Side-chain recognition between a minibinder and a Campylobacter Sel1 repeat protein

The target was a Sel1 repeat family protein from Campylobacter, or possibly one domain of it. Its site was a largely helical surface where nonpolar side chains lay among charged ones.

Target sequence: MKKIVLAMVVAGLCSLNLSAGELEDNIKKCDGGDAQACLKVSDAYFSMDENHPKRSEFHEKACNLKNADGCMLVGFSYEKKGDMANAKKFYTRACDLGNEVACTMK

Starting sequence of the 77-residue binder: MLVAEQDIDRYRARLFLEKELDDRILYSVEVRRADTGSLLGRVKFFAPKHRRLEKASPSRIHEILKWFVYYIEFLNQ

This is the structural model for those sequences.
């Protein structure tokens, strides 16, 4: 119903239907410290199933790698669960890392 | 006051200046489906006066609107 909008976690809108090989390559890059690759992996899991449990896992990996957008998306997940204390914590972290919009949410 | 309007994916996002306070400005973003005009959501936020959005570049506005479209849509899932 609204899957396409959630796929713009990279700095521009792009197609997020990754092949299985591209998914595996991005997982390897993510594990090697590439936070943008972590976000591409999360988008791929979202495309498979919008409730895929690994989606949030890769948002967290991106945030742990100091990616501001990853931390923002972790905040969204906590807010949707109603956990505003943790949502604000992650919005503050995203803001400090350079996501300007997160600064309006902390 | 309407500050900006952009189509982002299937949505039309509008940024409004709602109120100007001593140290900050209250803005809102309204997101509607571009094809039907159906309201998806609205969110309000503060920005400091030295970062006034009506003076912001179109690309900065686009980035801001993209995040609020994502936020509103994420919460509506």

At the outset, the binder's helix laid Ile64, Trp67, Phe68, Tyr70, Tyr71, Phe74 and Leu75 across a target surface that included Met72, Leu73, Phe76, Val101 and Met105, together with the charged Arg55, Glu79 and Lys80. All structures and effects described here came from computational prediction, and real binding may differ. Each trial altered the parent sequence, meaning the best binder up to that point.

Trial 1. The binder received lysine in place of Arg10, tyrosine in place of Phe45, aspartate in place of Phe74 and isoleucine in place of Leu75. Arg10 had no steady partner, while Phe45 had touched target Thr104, Phe74 target Arg55, Phe76, Ser77 and Lys80, and Leu75 target Glu79 and Lys80. In predicted binding, the variant was far inferior to the parent sequence. It could not be placed reliably on the target. Exchanging a well-packed ring for a carboxylate at position 74 was a plausible cause, though no substitution was isolated.

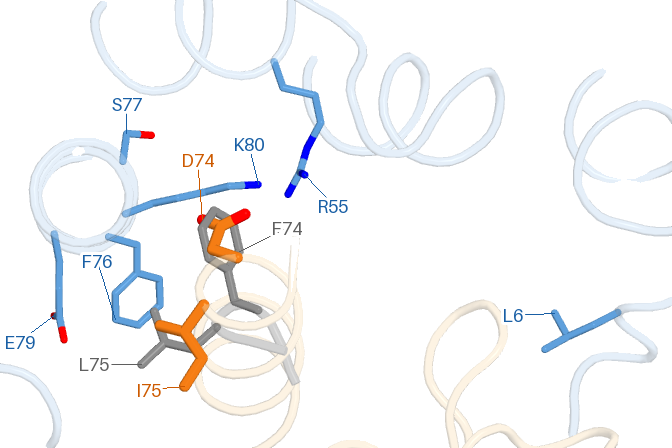
Aspartate in place of Phe74 and isoleucine in place of Leu75, with old side chains gray, new ones orange and target residues, including Phe76, Glu79 and Lys80, blue. Here and below, any dashes link polar atoms that lie close in one sampled model; the description keeps to bonds found in a majority of the models.

Trial 2. Phenylalanine was put in place of Asp9, a loop residue that had grazed target Ile4 and Val5. This left the binder's predicted hold looser. The new ring packed against target Phe46, but the binder shifted and its Tyr70 lost target Leu6. The rearrangement may have cost more than the new contact returned.

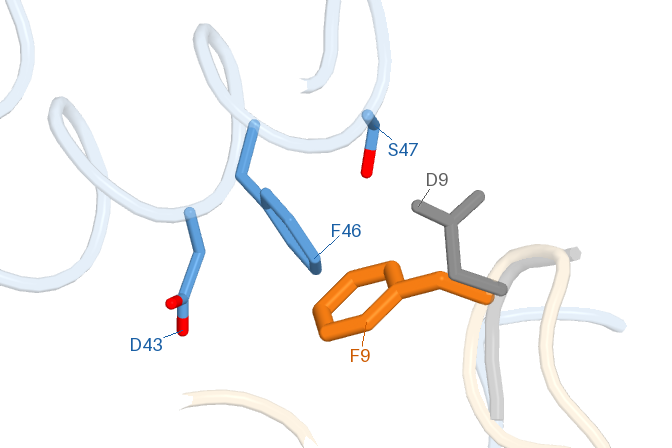
Phenylalanine in place of Asp9 near target Asp43, Phe46 and Ser47, with the old binder laid onto the new pose.

Trial 3. Glutamate went in place of Tyr71, which had rested on target Phe76, Glu79 and Met105 and hydrogen-bonded to Glu79. Under this substitution, computed binding was far worse, and no dependable arrangement of the complex emerged. The change probably both removed aromatic packing and set one negative charge against another.

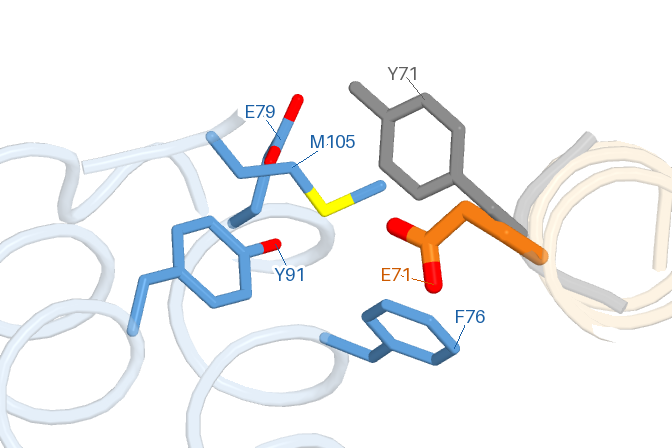
Glutamate in place of Tyr71, overlaid on the earlier pose beside target Phe76, Glu79 and Met105.

Trial 4. Isoleucine stood in place of Tyr70, which had touched target Val5, Leu6 and Phe76. Applied to the parent sequence, it was predicted to favor binding and was carried forward. In a shifted pose, Ile70 met target Val10 and Phe76, and binder Gln77 gained a hydrogen bond to target Arg55, although binder Phe68 lost target Met105. The smaller nonpolar side chain may have let the helix settle more comfortably.

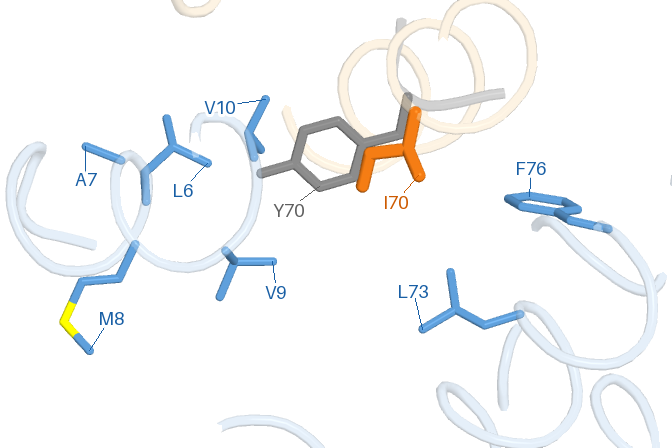
Isoleucine in place of Tyr70, with target Leu6, Val10, Leu73 and Phe76.

Trial 5. Histidine was put in place of Trp67, whose indole had spanned target Asp69, Met72, Leu73, Phe76 and Val101. The variant performed worse than the parent sequence in the prediction. Histidine hydrogen-bonded to target Asp69 and Asn99 but no longer reached Leu73 or Phe76. Polar bonds, which must compete with water, apparently did not repay the lost nonpolar coverage.

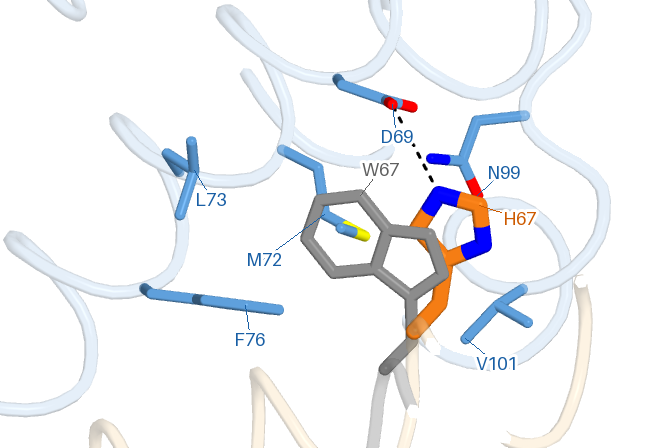
Histidine in place of Trp67, among target Asp69, Met72, Leu73, Phe76 and Asn99.

Trial 6. Glycine went in place of Asp9, which by then had no lasting contact with the target. In expected binding, this put the binder on par with the parent sequence, which was retained. Glycine found no partner either, suggesting that the side chain contributed little in this pose.

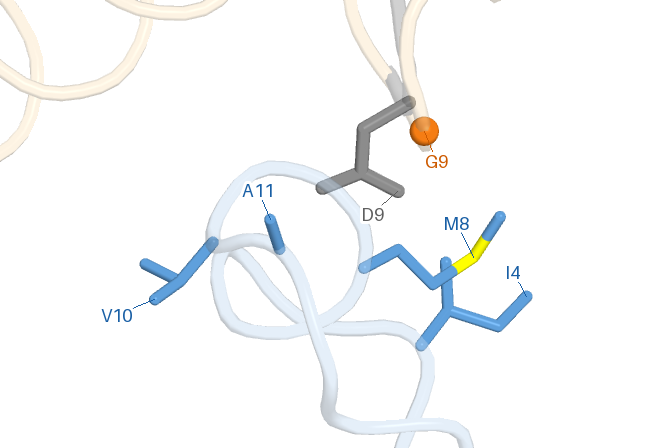
Glycine in place of Asp9, with target Ile4, Met8, Val10 and Ala11.

Trial 7. Proline stood in place of Trp67, the residue covering the target patch around Met72, Leu73 and Phe76. This left the modelled hold far looser, and the binder's position became uncertain. Proline lacks both the broad ring and the backbone amide hydrogen, so it probably disturbed the helix while vacating the patch.

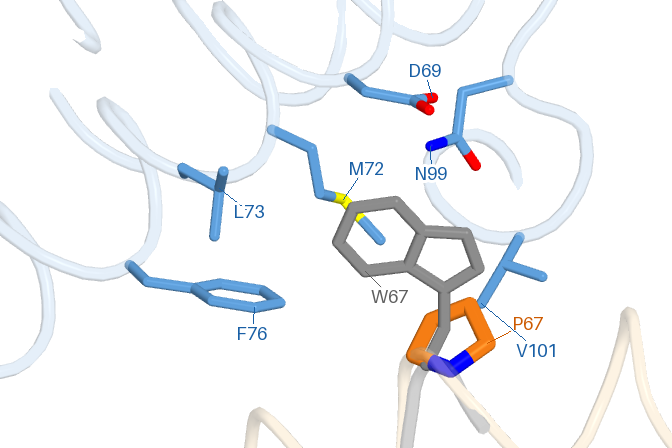
Proline in place of Trp67, overlaid on the earlier pose beside target Met72, Leu73, Phe76 and Val101.

Trial 8. Tyrosine was put in place of Phe68, which had leaned on target Val101. Under this substitution, predicted binding was better, and the variant became the parent sequence. Tyr68 kept target Val101, reached Met105 and hydrogen-bonded to Thr104. The hydroxyl seemingly added a polar anchor at no cost to ring packing.

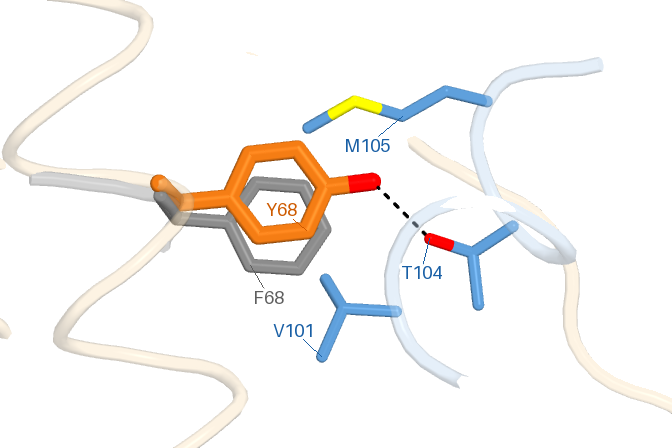
Tyrosine in place of Phe68, with target Val101, Thr104 and Met105.

Trial 9. Aspartate went in place of Glu73, a helix residue without a steady target partner. The substitution was computed to be binding-neutral and was not adopted. Asp73 brushed target Leu13, binder Asp9 and Val69 also met that leucine, and binder Ile70 reached target Ala11. These added contacts brought no evident benefit.

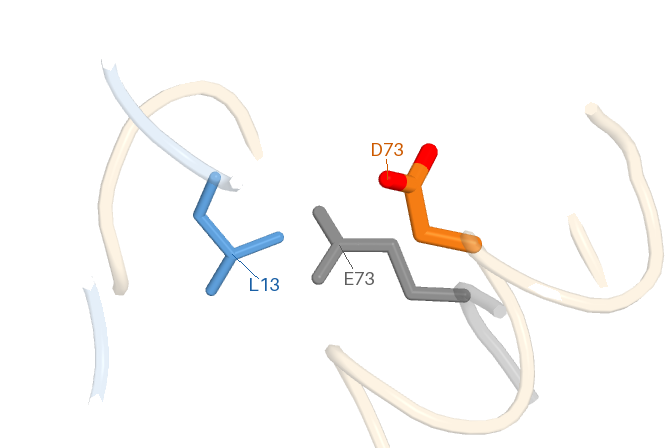
Aspartate in place of Glu73, near target Leu13.

Trial 10. Arginine stood in place of Gln6, a strand residue with no regular target contact. In the prediction, the variant performed on par with the parent sequence, which stayed unchanged. Binder Ile70 picked up contact with target Val10, but the arginine itself touched no target residue, so its charge probably lay too far away to matter.

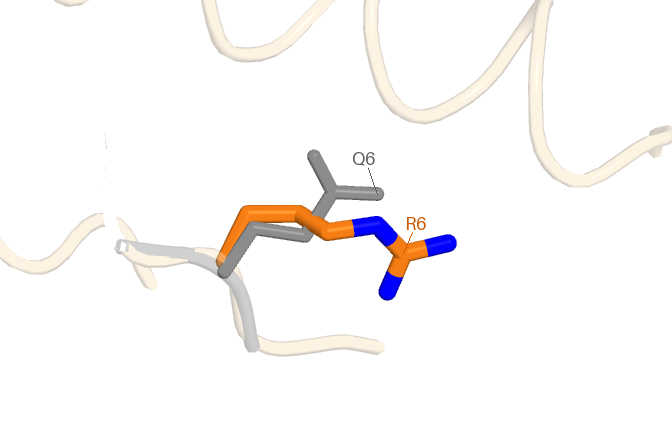
Arginine in place of Gln6, with the old binder laid onto the new pose and no target residue close enough to draw.

Trial 11. The binder received histidine in place of Arg51, tyrosine in place of Arg60, valine in place of Tyr68 and glutamine in place of Phe74. Arg51 had formed a salt bridge with target Glu100, which Arg60 only grazed. Tyr68 had engaged target Val101, Thr104 and Met105, and Phe74 the target patch around Phe76. In predicted binding, the result was far inferior to the parent sequence, and it had no well-defined placement. Removing an ion pair and two interface rings could explain this, but their shares were inseparable.

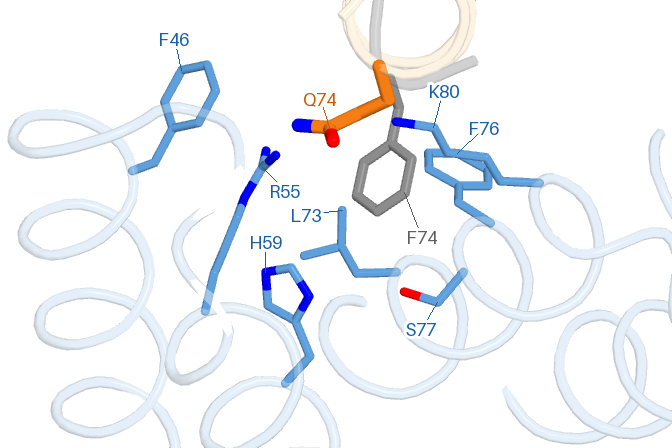
Glutamine in place of Phe74, overlaid on the earlier pose beside target Arg55, Phe76, Ser77 and Lys80.

Trial 12. The substitutions were valine in place of Phe45, phenylalanine in place of Tyr68, valine in place of Phe74 and lysine in place of Leu75. Phe45 and Tyr68 had shared target Thr104, while Phe74 and Leu75 had both lain against target Lys80. The set left the expected hold far looser. Val45 scarcely reached target Thr104, Phe68 lacked the hydrogen bond to it, and Val74 lost target Arg55 and Ser77. A new salt bridge from Lys75 to target Glu79 apparently could not offset the combined losses.

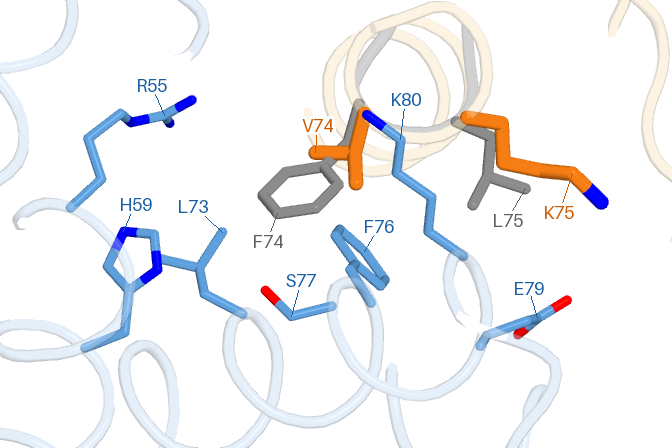
Valine in place of Phe74 and lysine in place of Leu75, with target Arg55, Phe76, Glu79 and Lys80.

Trial 13. The binder received phenylalanine in place of Tyr11, alanine in place of Val69, aspartate in place of Glu73 and methionine in place of Leu75. Only Leu75 had made steady contact, with target Glu79 and Lys80. Under these substitutions, computed binding was better, and all were carried forward. Phe11 packed against target Leu13, and Met75 added target Phe76 to the leucine's partners. Binder Phe74 regained a backbone hydrogen bond with target Lys80 and Gln77 reached target Glu50, while Ile70 left target Phe76. Wider nonpolar contact may have helped, but no single substitution could be credited, and Asp73 alone had been neutral.

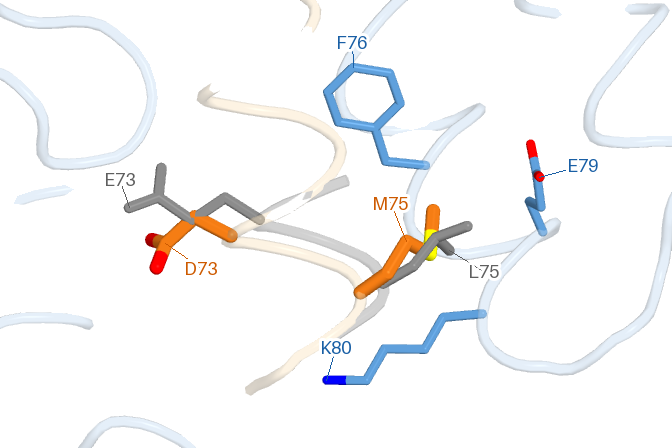
Methionine in place of Leu75 and aspartate in place of Glu73, with target Phe76, Glu79 and Lys80.

Trial 14. The substitutions were serine in place of Asp9, lysine in place of Arg60, leucine in place of Ile70 and lysine in place of Phe74. Asp9 and Arg60 had only skimmed the target, whereas Ile70 had rested on target Ala11 and Leu13, and Phe74 on target Arg55, Phe76, Ser77 and Lys80. Together they were predicted to disfavor binding. Lys60 formed a salt bridge with target Glu100, but Leu70 merely grazed target Phe76, Lys74 kept only target Lys80, and binder Gln77 lost target Phe46, Glu50 and Arg55. Lost packing probably outweighed the new ion pair.

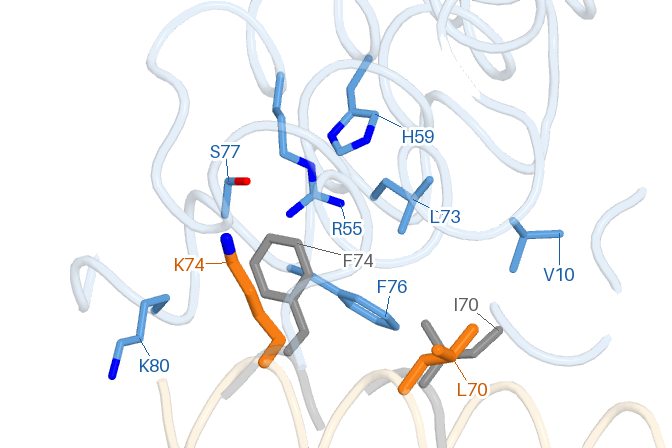
Lysine in place of Phe74 and leucine in place of Ile70, with target Val10, Arg55, Phe76 and Lys80.

Trial 15. Leucine went in place of Phe74, the ring lying among target Arg55, Phe76, Ser77 and Lys80. The variant was expected to perform worse than the parent sequence. Leucine kept the backbone hydrogen bond with target Lys80 but packed only against Phe76, and binder Gln77 lost its bond to target Arg55. Hydrophobicity alone thus seemed insufficient without the ring's reach and flat face.

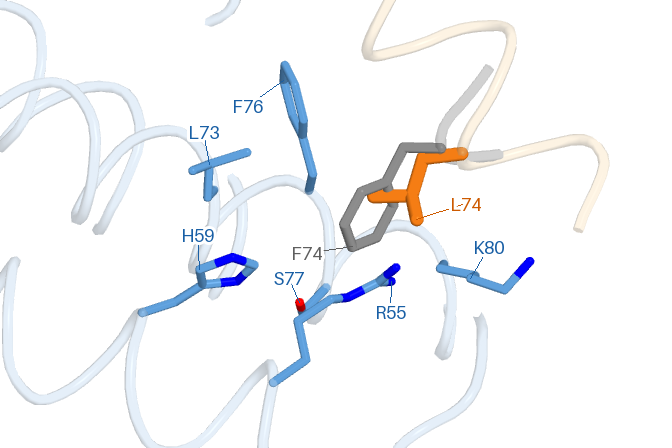
Leucine in place of Phe74, with target Arg55, Phe76, Ser77 and Lys80.

Trial 16. The binder received leucine in place of Asp9, tyrosine in place of Arg60, methionine in place of Tyr71 and tyrosine in place of Gln77. Asp9 and Arg60 had made glancing contacts, while Tyr71 had hydrogen-bonded to target Glu79 and Gln77 to target Arg55. In modelled binding, the variant was far inferior to the parent sequence. The pose moved, with Leu9 and Tyr60 still marginal. Met71 kept target Phe76 and Met105 but lost Glu79, and Tyr77 lost target Phe46 and Arg55. The missing hydrogen bonds may have contributed, although neither was tested alone.

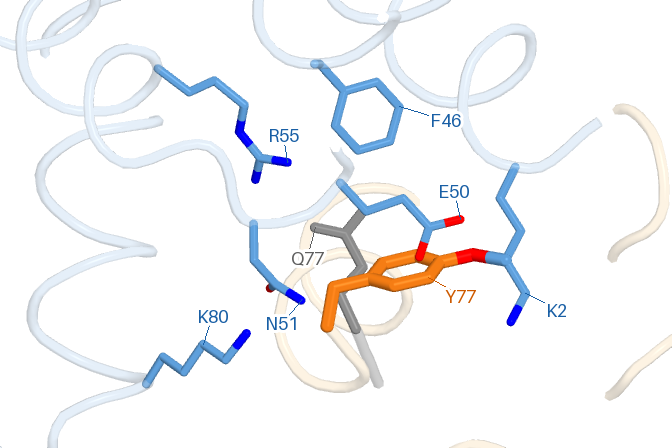
Tyrosine in place of Gln77, with target Phe46, Glu50, Arg55 and Lys80.

Trial 17. Glutamate stood in place of Asp35, a loop residue without a consistent target partner. This left the predicted hold about as it was, and the parent sequence was kept. Glu35 also stayed clear of the target, which presumably explained the indifference.

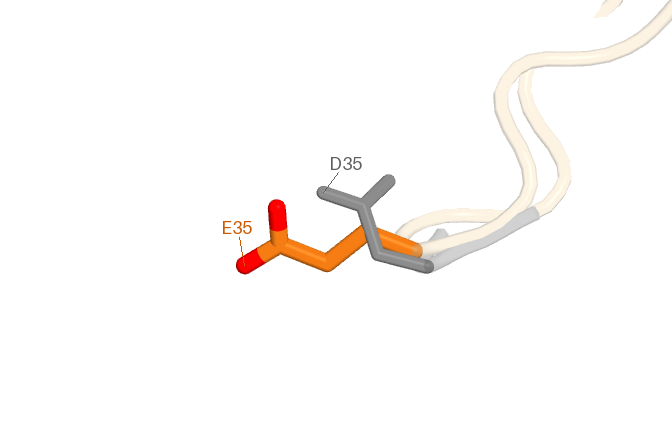
Glutamate in place of Asp35, with no target residue near enough to draw.

Trial 18. Alanine was put in place of Phe74, whose partners had been target Arg55, Phe76, Ser77 and Lys80. Under this substitution, computed binding was worse. Ala74 made only faint contact with target Lys80, and binder Gln77 came away from target Phe46 and Glu50. Although binder Ile70 recovered target Phe76, that apparently did not replace the ring.

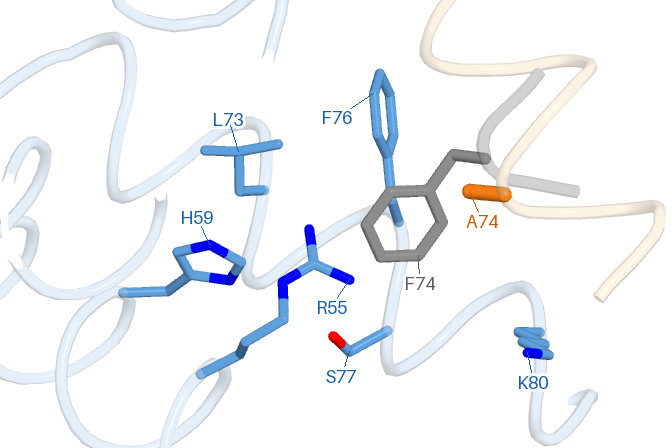
Alanine in place of Phe74, with target Arg55, Phe76, Ser77 and Lys80.

Trial 19. The substitutions were tyrosine in place of Arg10, glutamine in place of Phe45, leucine in place of Lys66 and isoleucine in place of Tyr71. Arg10 had brushed target Gly12, Phe45 had touched target Thr104, Lys66 target Leu13, and Tyr71 target Phe76, Glu79 and Met105. Applied to the parent sequence, the set was predicted to disfavor binding strongly, and no trustworthy complex resulted. Loss of Tyr71 was a reasonable suspect given trial 3, but the other changes could not be excluded.

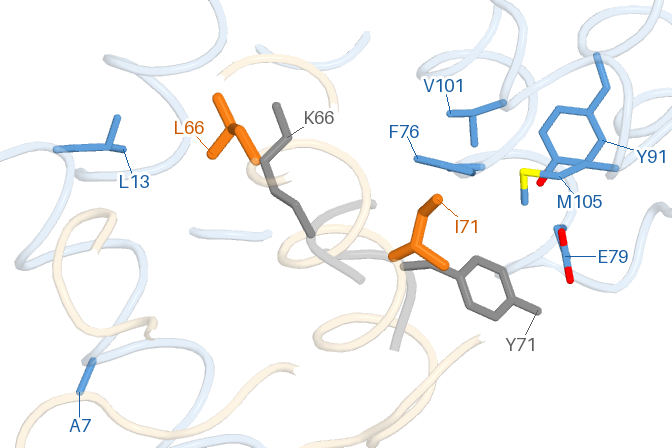
Isoleucine in place of Tyr71 and leucine in place of Lys66, overlaid on the earlier pose beside target Leu13, Phe76, Glu79 and Met105.

The best design was that of trial 13, which differed from the start by Phe11, Tyr68, Ala69, Ile70, Asp73 and Met75. It was predicted to bind far better than the starting design, and its interface was modelled with confidence.

Final sequence: MLVAEQDIDRFRARLFLEKELDDRILYSVEVRRADTGSLLGRVKFFAPKHRRLEKASPSRIHEILKWYAIYIDFMNQ

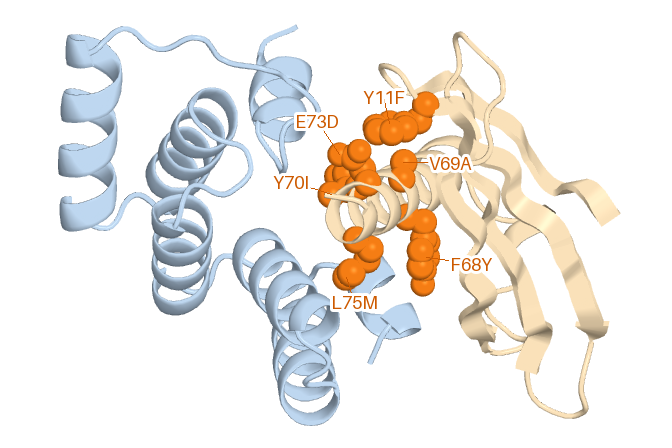
The whole final complex, with the target pale blue, the binder pale orange and side chains that differ from the start as orange spheres.

The predictions favored a binder helix presenting large aromatic side chains around target Phe76. Tryptophan suited binder position 67, where it also covered target Met72, Leu73 and Val101. Tyrosine suited position 71, combining packing with a hydrogen bond to target Glu79, and phenylalanine suited position 74, reaching target Arg55, Ser77 and Lys80. As single substitutions, tyrosine was preferred to phenylalanine at position 68, beside target Thr104, and isoleucine to tyrosine at position 70.

Around this core, the favored design set nonpolar Phe11, Phe45 and Met75 against target Leu13, Thr104 and Phe76, respectively, and paired Arg51 with target Glu100 and Gln77 with target Arg55, though none of these binder positions was tested alone. The predictions argued against histidine or proline at position 67, an acid at 71, smaller nonaromatic side chains at 74 and, in the starting pose, phenylalanine at 9. Changes away from the interface made little difference, and new hydrogen bonds or salt bridges did not rescue variants that had given up aromatic packing.